Antibody variants against a Sphingomonas SH3 domain protein

How does an antibody grip a surface where acidic and basic side chains sit right beside aromatic and aliphatic ones? Covering the nonpolar groups also strips water from nearby charges, which is costly unless they find new partners. That is the problem posed by this site on a bacterial dipeptidyl-peptidase SH3 domain-containing protein from Sphingomonas.

Target sequence: MIASHYAEPVNRTVRSAATLRATPSDGGDAIRDLAPGEPFDLLDDTLGWAWGYAGIDRRVGYVPSIALDG

Starting antibody Fv: VH: QVQLQQSGPRLVRPSQTLSLTCAISGDSITNIGNQWSWIRQSPSRGLEWLGRTFYVRRFTNDYAVSVKSRITVNPDTSRNQFTLQLNSVTPEDTALYYCARDGAPPEGFDIWGQGTLVTVSS VL: QSALTQPASVSGSPGQSITISCTGTSSDVGRYDGVSWYQQHPDKAPKVLLYEVSKRPSGVSSRFSGSKSGNTASLTISGLQAEDQADYHCSSASTSKEEVFGGGTKLTVL

In silico complex, binder last:
Amino acid sequence: MIASHYAEPVNRTVRSAATLRATPSDGGDAIRDLAPGEPFDLLDDTLGWAWGYAGIDRRVGYVPSIALDG
Amino acid sequence: QVQLQQSGPRLVRPSQTLSLTCAISGDSITNIGNQWSWIRQSPSRGLEWLGRTFYVRRFTNDYAVSVKSRITVNPDTSRNQFTLQLNSVTPEDTALYYCARDGAPPEGFDIWGQGTLVTVSS
Amino acid sequence: QSALTQPASVSGSPGQSITISCTGTSSDVGRYDGVSWYQQHPDKAPKVLLYEVSKRPSGVSSRFSGSKSGNTASLTISGLQAEDQADYHCSSASTSKEEVFGGGTKLTVL
Repeated sequence: MIASHYAEPVNRTVRSAATLRATPSDGGDAIRDLAPGEPFDLLDDTLGWAWGYAGIDRRVGYVPSIALDG
Repeated sequence: QVQLQQSGPRLVRPSQTLSLTCAISGDSITNIGNQWSWIRQSPSRGLEWLGRTFYVRRFTNDYAVSVKSRITVNPDTSRNQFTLQLNSVTPEDTALYYCARDGAPPEGFDIWGQGTLVTVSS
Repeated sequence: QSALTQPASVSGSPGQSITISCTGTSSDVGRYDGVSWYQQHPDKAPKVLLYEVSKRPSGVSSRFSGSKSGNTASLTISGLQAEDQADYHCSSASTSKEEVFGGGTKLTVL
């Protein structure tokens, strides 16, 4: 089964406030908060969780896919 | 217990390349979420962030606009270290150079190397 | 020139509180909560005191506190002690994907 994996990051923007997490679950350890308008360079998007580089400081983690634009 | 050990020449001639190495112990350069930076300090400019490297599937580099035409940061996973190369140096590149970790979770630059004073002079 | 403006020096007496300011722009301090503060004693590397404006790493005294309003962040040191005599640096994330630093503040404890 091929998951949604990207060879190059796909540029997205945080659409709604979300918490960057260490694991793909609502209970995952919080890394930091993300505000609408922050960049997110998407690498994987699987089962409702986006994984990639968040913010201008480029912190790696998970956010709900619905929190990103388009 | 995480330590950063710097090495490299302390005197570099103008127009040459400044090269410094930062060896990591107690942590891995490929640990996801850690970021590895070079920062320099001079009396005229204070602390100045130069660039970083970090690993997620592959290494990604970000560089300060002021130096991005001259800088390269090279990670080396086999030696668990990263190097700074700054090309075409001038006396204005004379500074105390540090490597530093910004760890996961991010709590600022929490681990610093010992510093290397590099003088650019003929 | 540093990207963030700090006073060159401040002074205080033991037991007093002092505040060091760090002024940036809407592209750094005013945009993100990625503001950190570092203490640097002579001949030593900087040591992080605060991150994300006001959070303290483990082992940092609660005498150090931070805040931000608009484009200005502040470090407050309460109960000033002789060992607080040092240089203090602020930093911020920036829209240019850089970390930017202030010029540093020399704190003298009289």

All structures and outcomes here are computed by a structural model, so they are plausible but untested. Antibody residues are marked VH or VL and numbered sequentially along each chain; unmarked residues are the target's. Each variant is made from, and compared with, the best design so far, called the incumbent.

1. What does VH Q35R do in CDR-H1? Prediction: The variant is less likely to bind, by the model. The glutamine hydrogen-bonds to the backbone of target D57 and R58, and with arginine no reliable binding arrangement emerges. A longer, positive side chain probably fits poorly beside the target's own arginines.

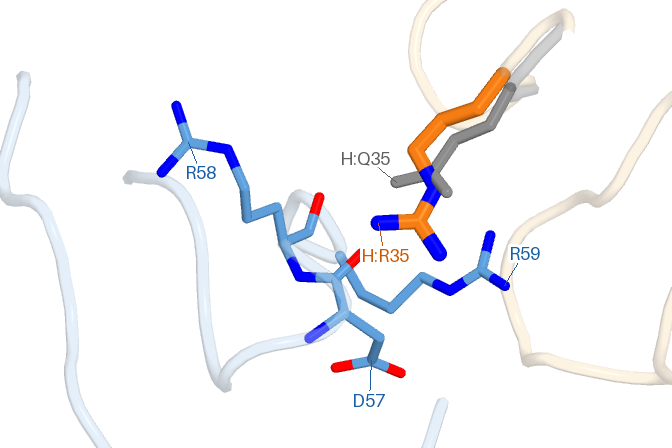
VH Q35R overlaid on the earlier pose, with the old side chain gray, the new one orange and target D57, R58 and R59 blue. Throughout, dashed lines are the polar contacts of just the one model drawn; the text counts only contacts that most of the models share.

2. What about VL G34N in CDR-L1? Prediction: Binding is more likely, and this becomes the incumbent. Glycine makes no lasting contact, whereas asparagine hydrogen-bonds to target D57, its amide being a natural donor for a carboxylate. VH Q35 and VH D102 also gain contacts with target R59.

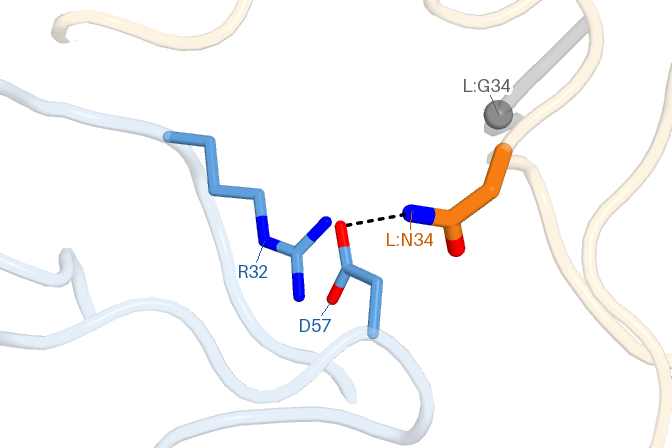
VL G34N with target R32 and D57.

3. How do VH N61H in CDR-H2 and VL R31A in CDR-L1 fare together? Prediction: The model finds this variant more likely to bind, so both mutations carry forward. VH position 61 has no stable contact before or after, and the new alanine only grazes target I56. Next door, VL Y32 gains a hydrogen bond to the backbone of G37 and closer packing there, while VL K97 loses touch with I56. The tyrosine's fit may explain the gain, but neither mutation can be credited alone.

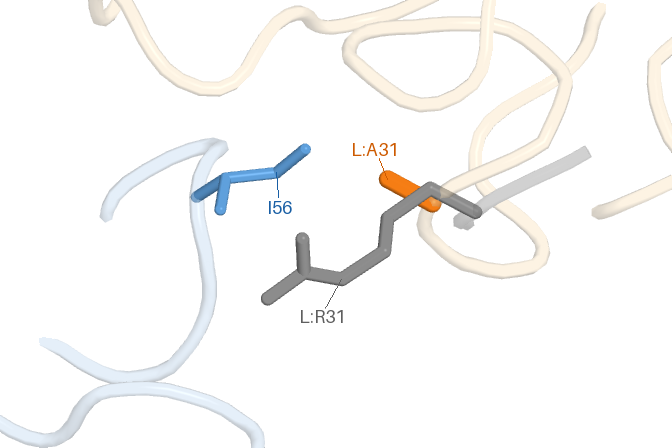
VL R31A with target I56.

4. What follows from VH R52E, VH D102Y and VL S94Y? Prediction: Binding becomes far less likely, and the model cannot place the antibody with confidence. In the incumbent, VH R52 lies near the like charge of target R58, VH D102 forms a salt bridge with R59, and VL S94 brushes I56. Any relief of repulsion seems outweighed, perhaps by the lost bridge or the bulky tyrosines.

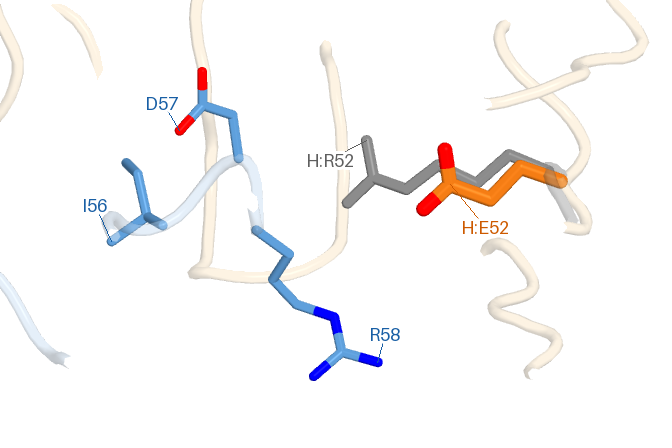
VH R52E overlaid on the earlier pose, with target I56, D57 and R58.

5. What if VH Q35A, VH P105K and VL K97G are combined? Prediction: This design is less likely to bind. Alanine gives up the glutamine's hydrogen bonds to target D57, R58 and R59, and lysine loses the proline's light touch on I31. Glycine removes a positive charge near target R58, but also the packing against it. Hydrogen bonds from VH G33 and VH T60 disappear too, so the cost may be spread widely.

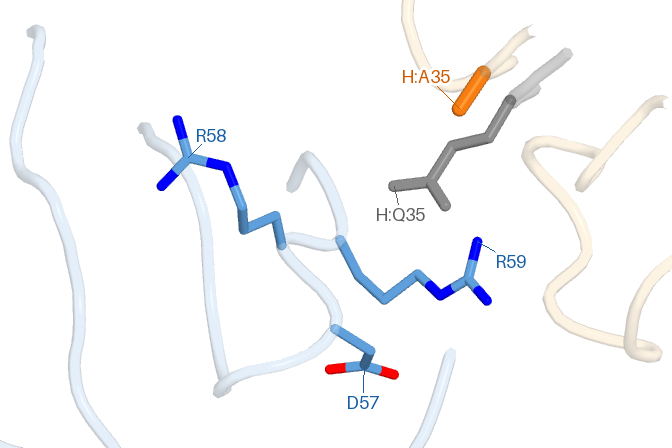
VH Q35A with target D57, R58 and R59.

6. How does VH Q35R behave alongside VH R58L and VL K97R? Prediction: By the model, the variant is far less likely to bind. It has no dependable pose, so only the old contacts offer clues. The hydrogen-bonding glutamine is gone, leucine cannot keep the salt bridge from VH R58 to target E8, and VL position 97, which faced target R58, stays positive.

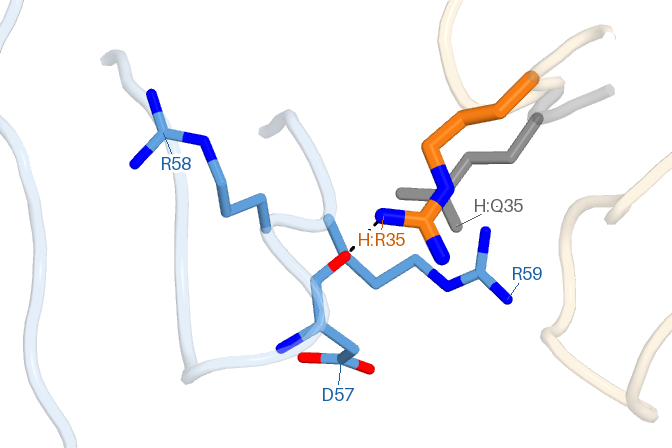
VH Q35R beside target D57, R58 and R59.

7. What comes of VH R57K, VH R58G and VL Y32I? Prediction: They leave the antibody less likely to bind. VH R57 hydrogen-bonds to target H5 and the Y6 backbone, pairs with D44 and lies against W51; lysine, lacking the flat guanidinium group, merely skims L43 and W51. Glycine drops the salt bridge to E8. Isoleucine rests on I56 and D57 but leaves G37 and E38, and VL N34 loses its hydrogen bond. Any of these losses could contribute.

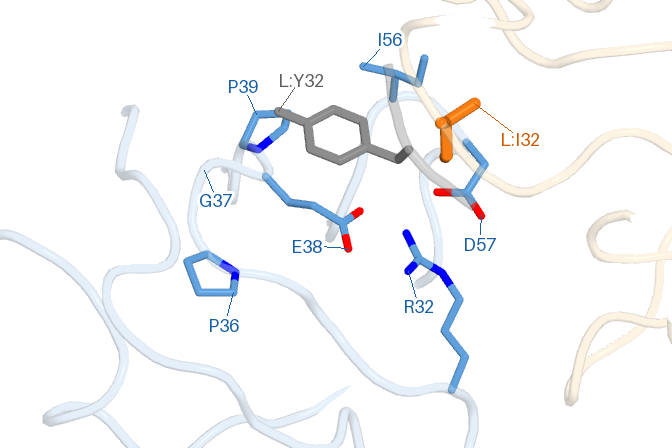
VL Y32I with target G37, E38, I56 and D57.

8. What happens with VH P105W and VH P106L in CDR-H3? Prediction: The pair makes binding much less likely, and no convincing complex forms in the model. VH P106 normally nestles against target I31 and R59, with VH P105 just reaching I31. Prolines restrict the backbone, so larger, more flexible replacements may reshape the loop or crowd the site.

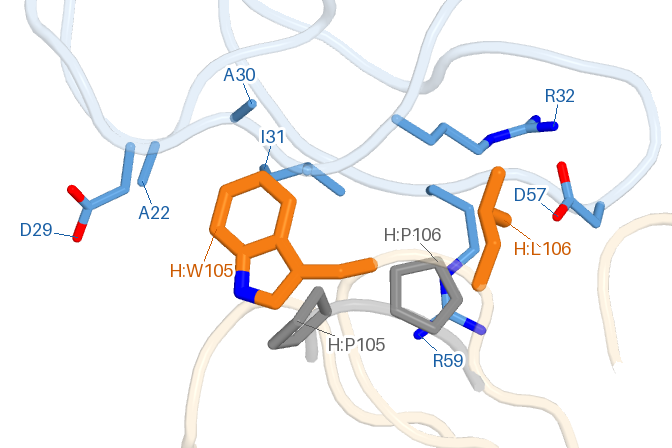
VH P105W and VH P106L overlaid on the earlier pose, near target I31, R32 and R59.

9. How does VH Q35V compare with the incumbent? Prediction: It is far less likely to bind. Valine makes only glancing contact with target R59, and the hydrogen bonds to D57, R58 and R59 vanish. Because this mutation stands alone, it suggests that the position needs glutamine's reach and polar amide.

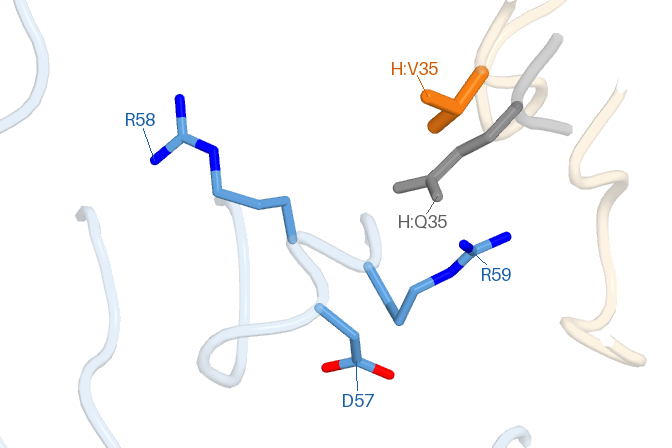
VH Q35V with target D57, R58 and R59.

10. Where do VH V56I, VH D102S and VL E99D lead? Prediction: The model rates binding far less likely and settles on no clear pose. VH V56 sits on target W51, Y53 and V60, where isoleucine may be too large, and serine cannot keep the salt bridge to R59. VL E99 has only marginal contact with D57 to lose. The separate effects remain unresolved.

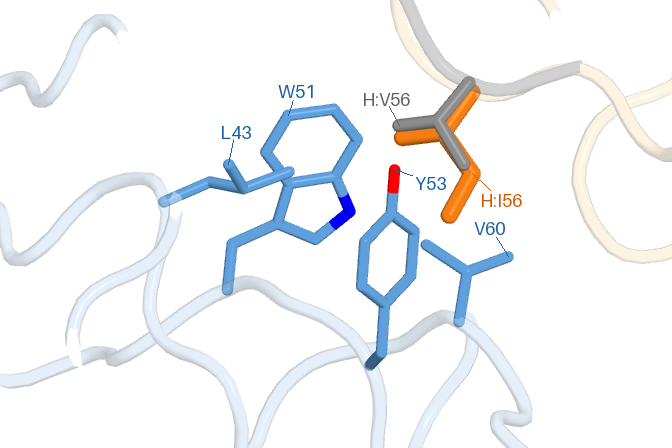
VH V56I overlaid on the earlier pose, with target L43, W51, Y53 and V60.

11. What is the effect of VH P106E alone? Prediction: The antibody becomes much less likely to bind. Proline's packing on target I31 and R59 is lost, and glutamate finds no steady partner despite that nearby arginine. VH G33 and VH Q35 also lose contacts with R59. Shape appears to matter more here than complementary charge.

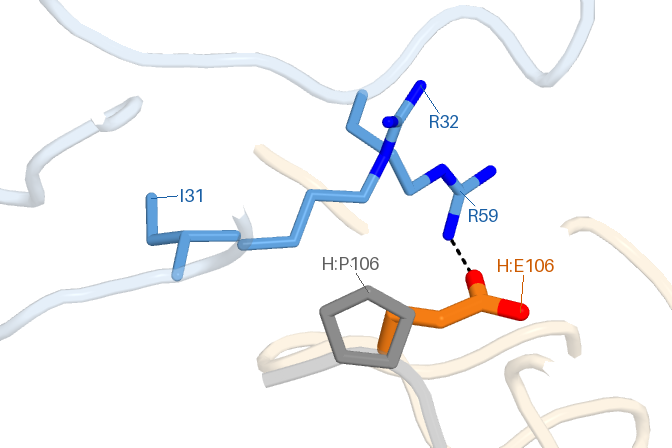
VH P106E with target I31, R32 and R59.

12. And VL N34H? Prediction: Binding is less likely, by the model. Histidine lies against target R32, I56 and D57 but lacks asparagine's hydrogen bond to D57. Broader contact apparently does not repay the loss of a well-placed donor.

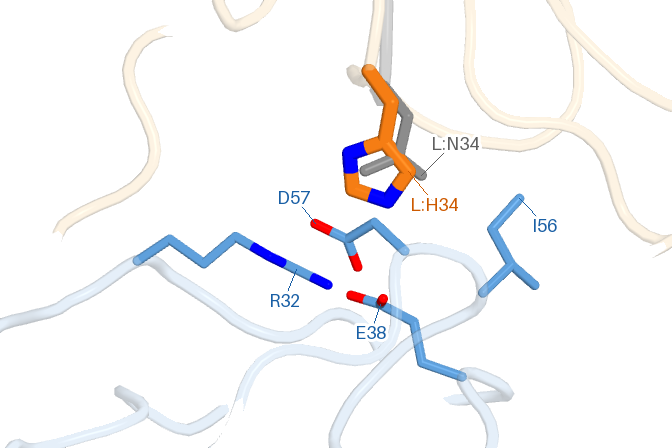
VL N34H with target R32, E38, I56 and D57.

13. What do VH G33S, VH R57K and VH D102G do together? Prediction: This variant is far less likely to bind, and its placement is uncertain. In the incumbent, VH G33 and VH D102 both hold target R59, while VH R57 engages H5, Y6, D44 and W51. Disturbing both polar patches at once plausibly explains the large drop.

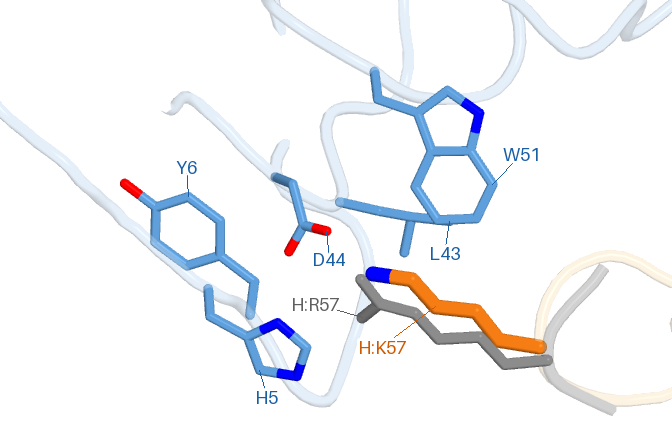
VH R57K overlaid on the earlier pose, with target H5, Y6, D44 and W51.

14. What about VH R58K, VH T60I and VL Y32F? Prediction: The variant is more likely to bind and takes over as the incumbent. Lysine preserves the salt bridge to target E8. Isoleucine trades threonine's hydrogen bond to Y53 for packing against it. Phenylalanine gives up the hydrogen bond to G37 but still covers G37, E38 and I56, and adds P39. Nonpolar contact seems to suit these spots, although no mutation is tested separately.

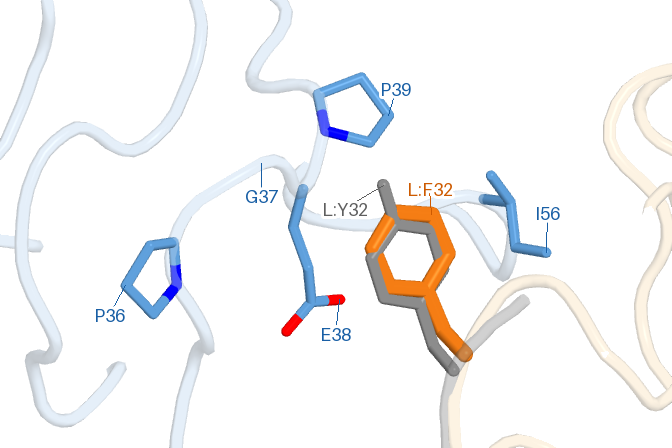
VL Y32F with target G37, E38, P39 and I56.

15. How does VH D102L fare in CDR-H3? Prediction: The model judges it less likely to bind. Leucine still leans on target R59 but cannot form aspartate's salt bridge. This single mutation points to the negative charge as useful, in keeping with the earlier variants carrying tyrosine, serine or glycine here.

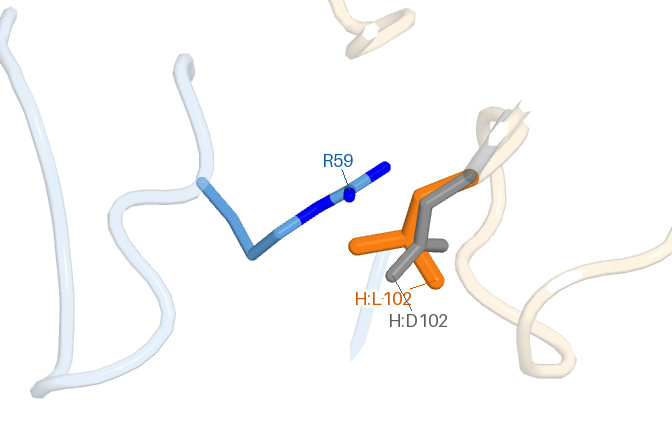
VH D102L with target R59.

16. What results from VH I60W and VL F32W? Prediction: Binding is far less likely. The VH tryptophan keeps the packing on target Y53, hydrogen-bonds to it and reaches P9, while the VL tryptophan covers the same residues as phenylalanine. These contacts do not explain the drop.

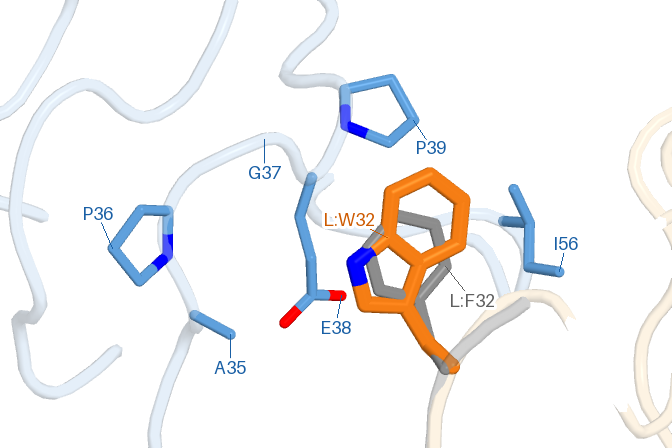
VL F32W with target G37, E38, P39 and I56.

The best design overall is variant 14, which carries VH R58K, VH T60I and VH N61H with VL R31A, VL Y32F and VL G34N. By the model, it is far more likely to bind than the start, and its interface is predicted with confidence.

Final sequence: VH: QVQLQQSGPRLVRPSQTLSLTCAISGDSITNIGNQWSWIRQSPSRGLEWLGRTFYVRKFIHDYAVSVKSRITVNPDTSRNQFTLQLNSVTPEDTALYYCARDGAPPEGFDIWGQGTLVTVSS VL: QSALTQPASVSGSPGQSITISCTGTSSDVGAFDNVSWYQQHPDKAPKVLLYEVSKRPSGVSSRFSGSKSGNTASLTISGLQAEDQADYHCSSASTSKEEVFGGGTKLTVL

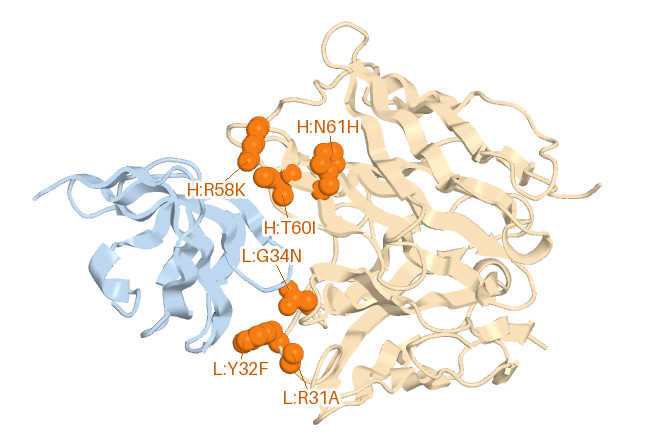
The final complex, with the target pale blue, the antibody pale orange and side chains that differ from the start as orange spheres.

What does this target want from a binder? The predictions favor precise polar partners for its D57, R58 and R59 stretch: glutamine at VH 35 for the backbone, asparagine at VL 34 for D57, and aspartate at VH 102 for R59. VH D62 also pairs with target R58, though it is never varied. In CDR-H2 they favor arginine at VH 57 for the patch around target D44 and W51, and either arginine or lysine at VH 58 for target E8, both inferred from combined mutations.

For packing, the predictions favor proline at VH 106 against target I31 and R59, and phenylalanine at VL 32 over G37 to P39 and I56. VH F54, VH V56 and VH I60 cover target Y53 in the best design. The changes to avoid, by the model, are replacing the VH 35 glutamine or VH 106 proline, neutralizing VH 102, putting histidine at VL 34, and enlarging VH 60 and VL 32 to tryptophan together.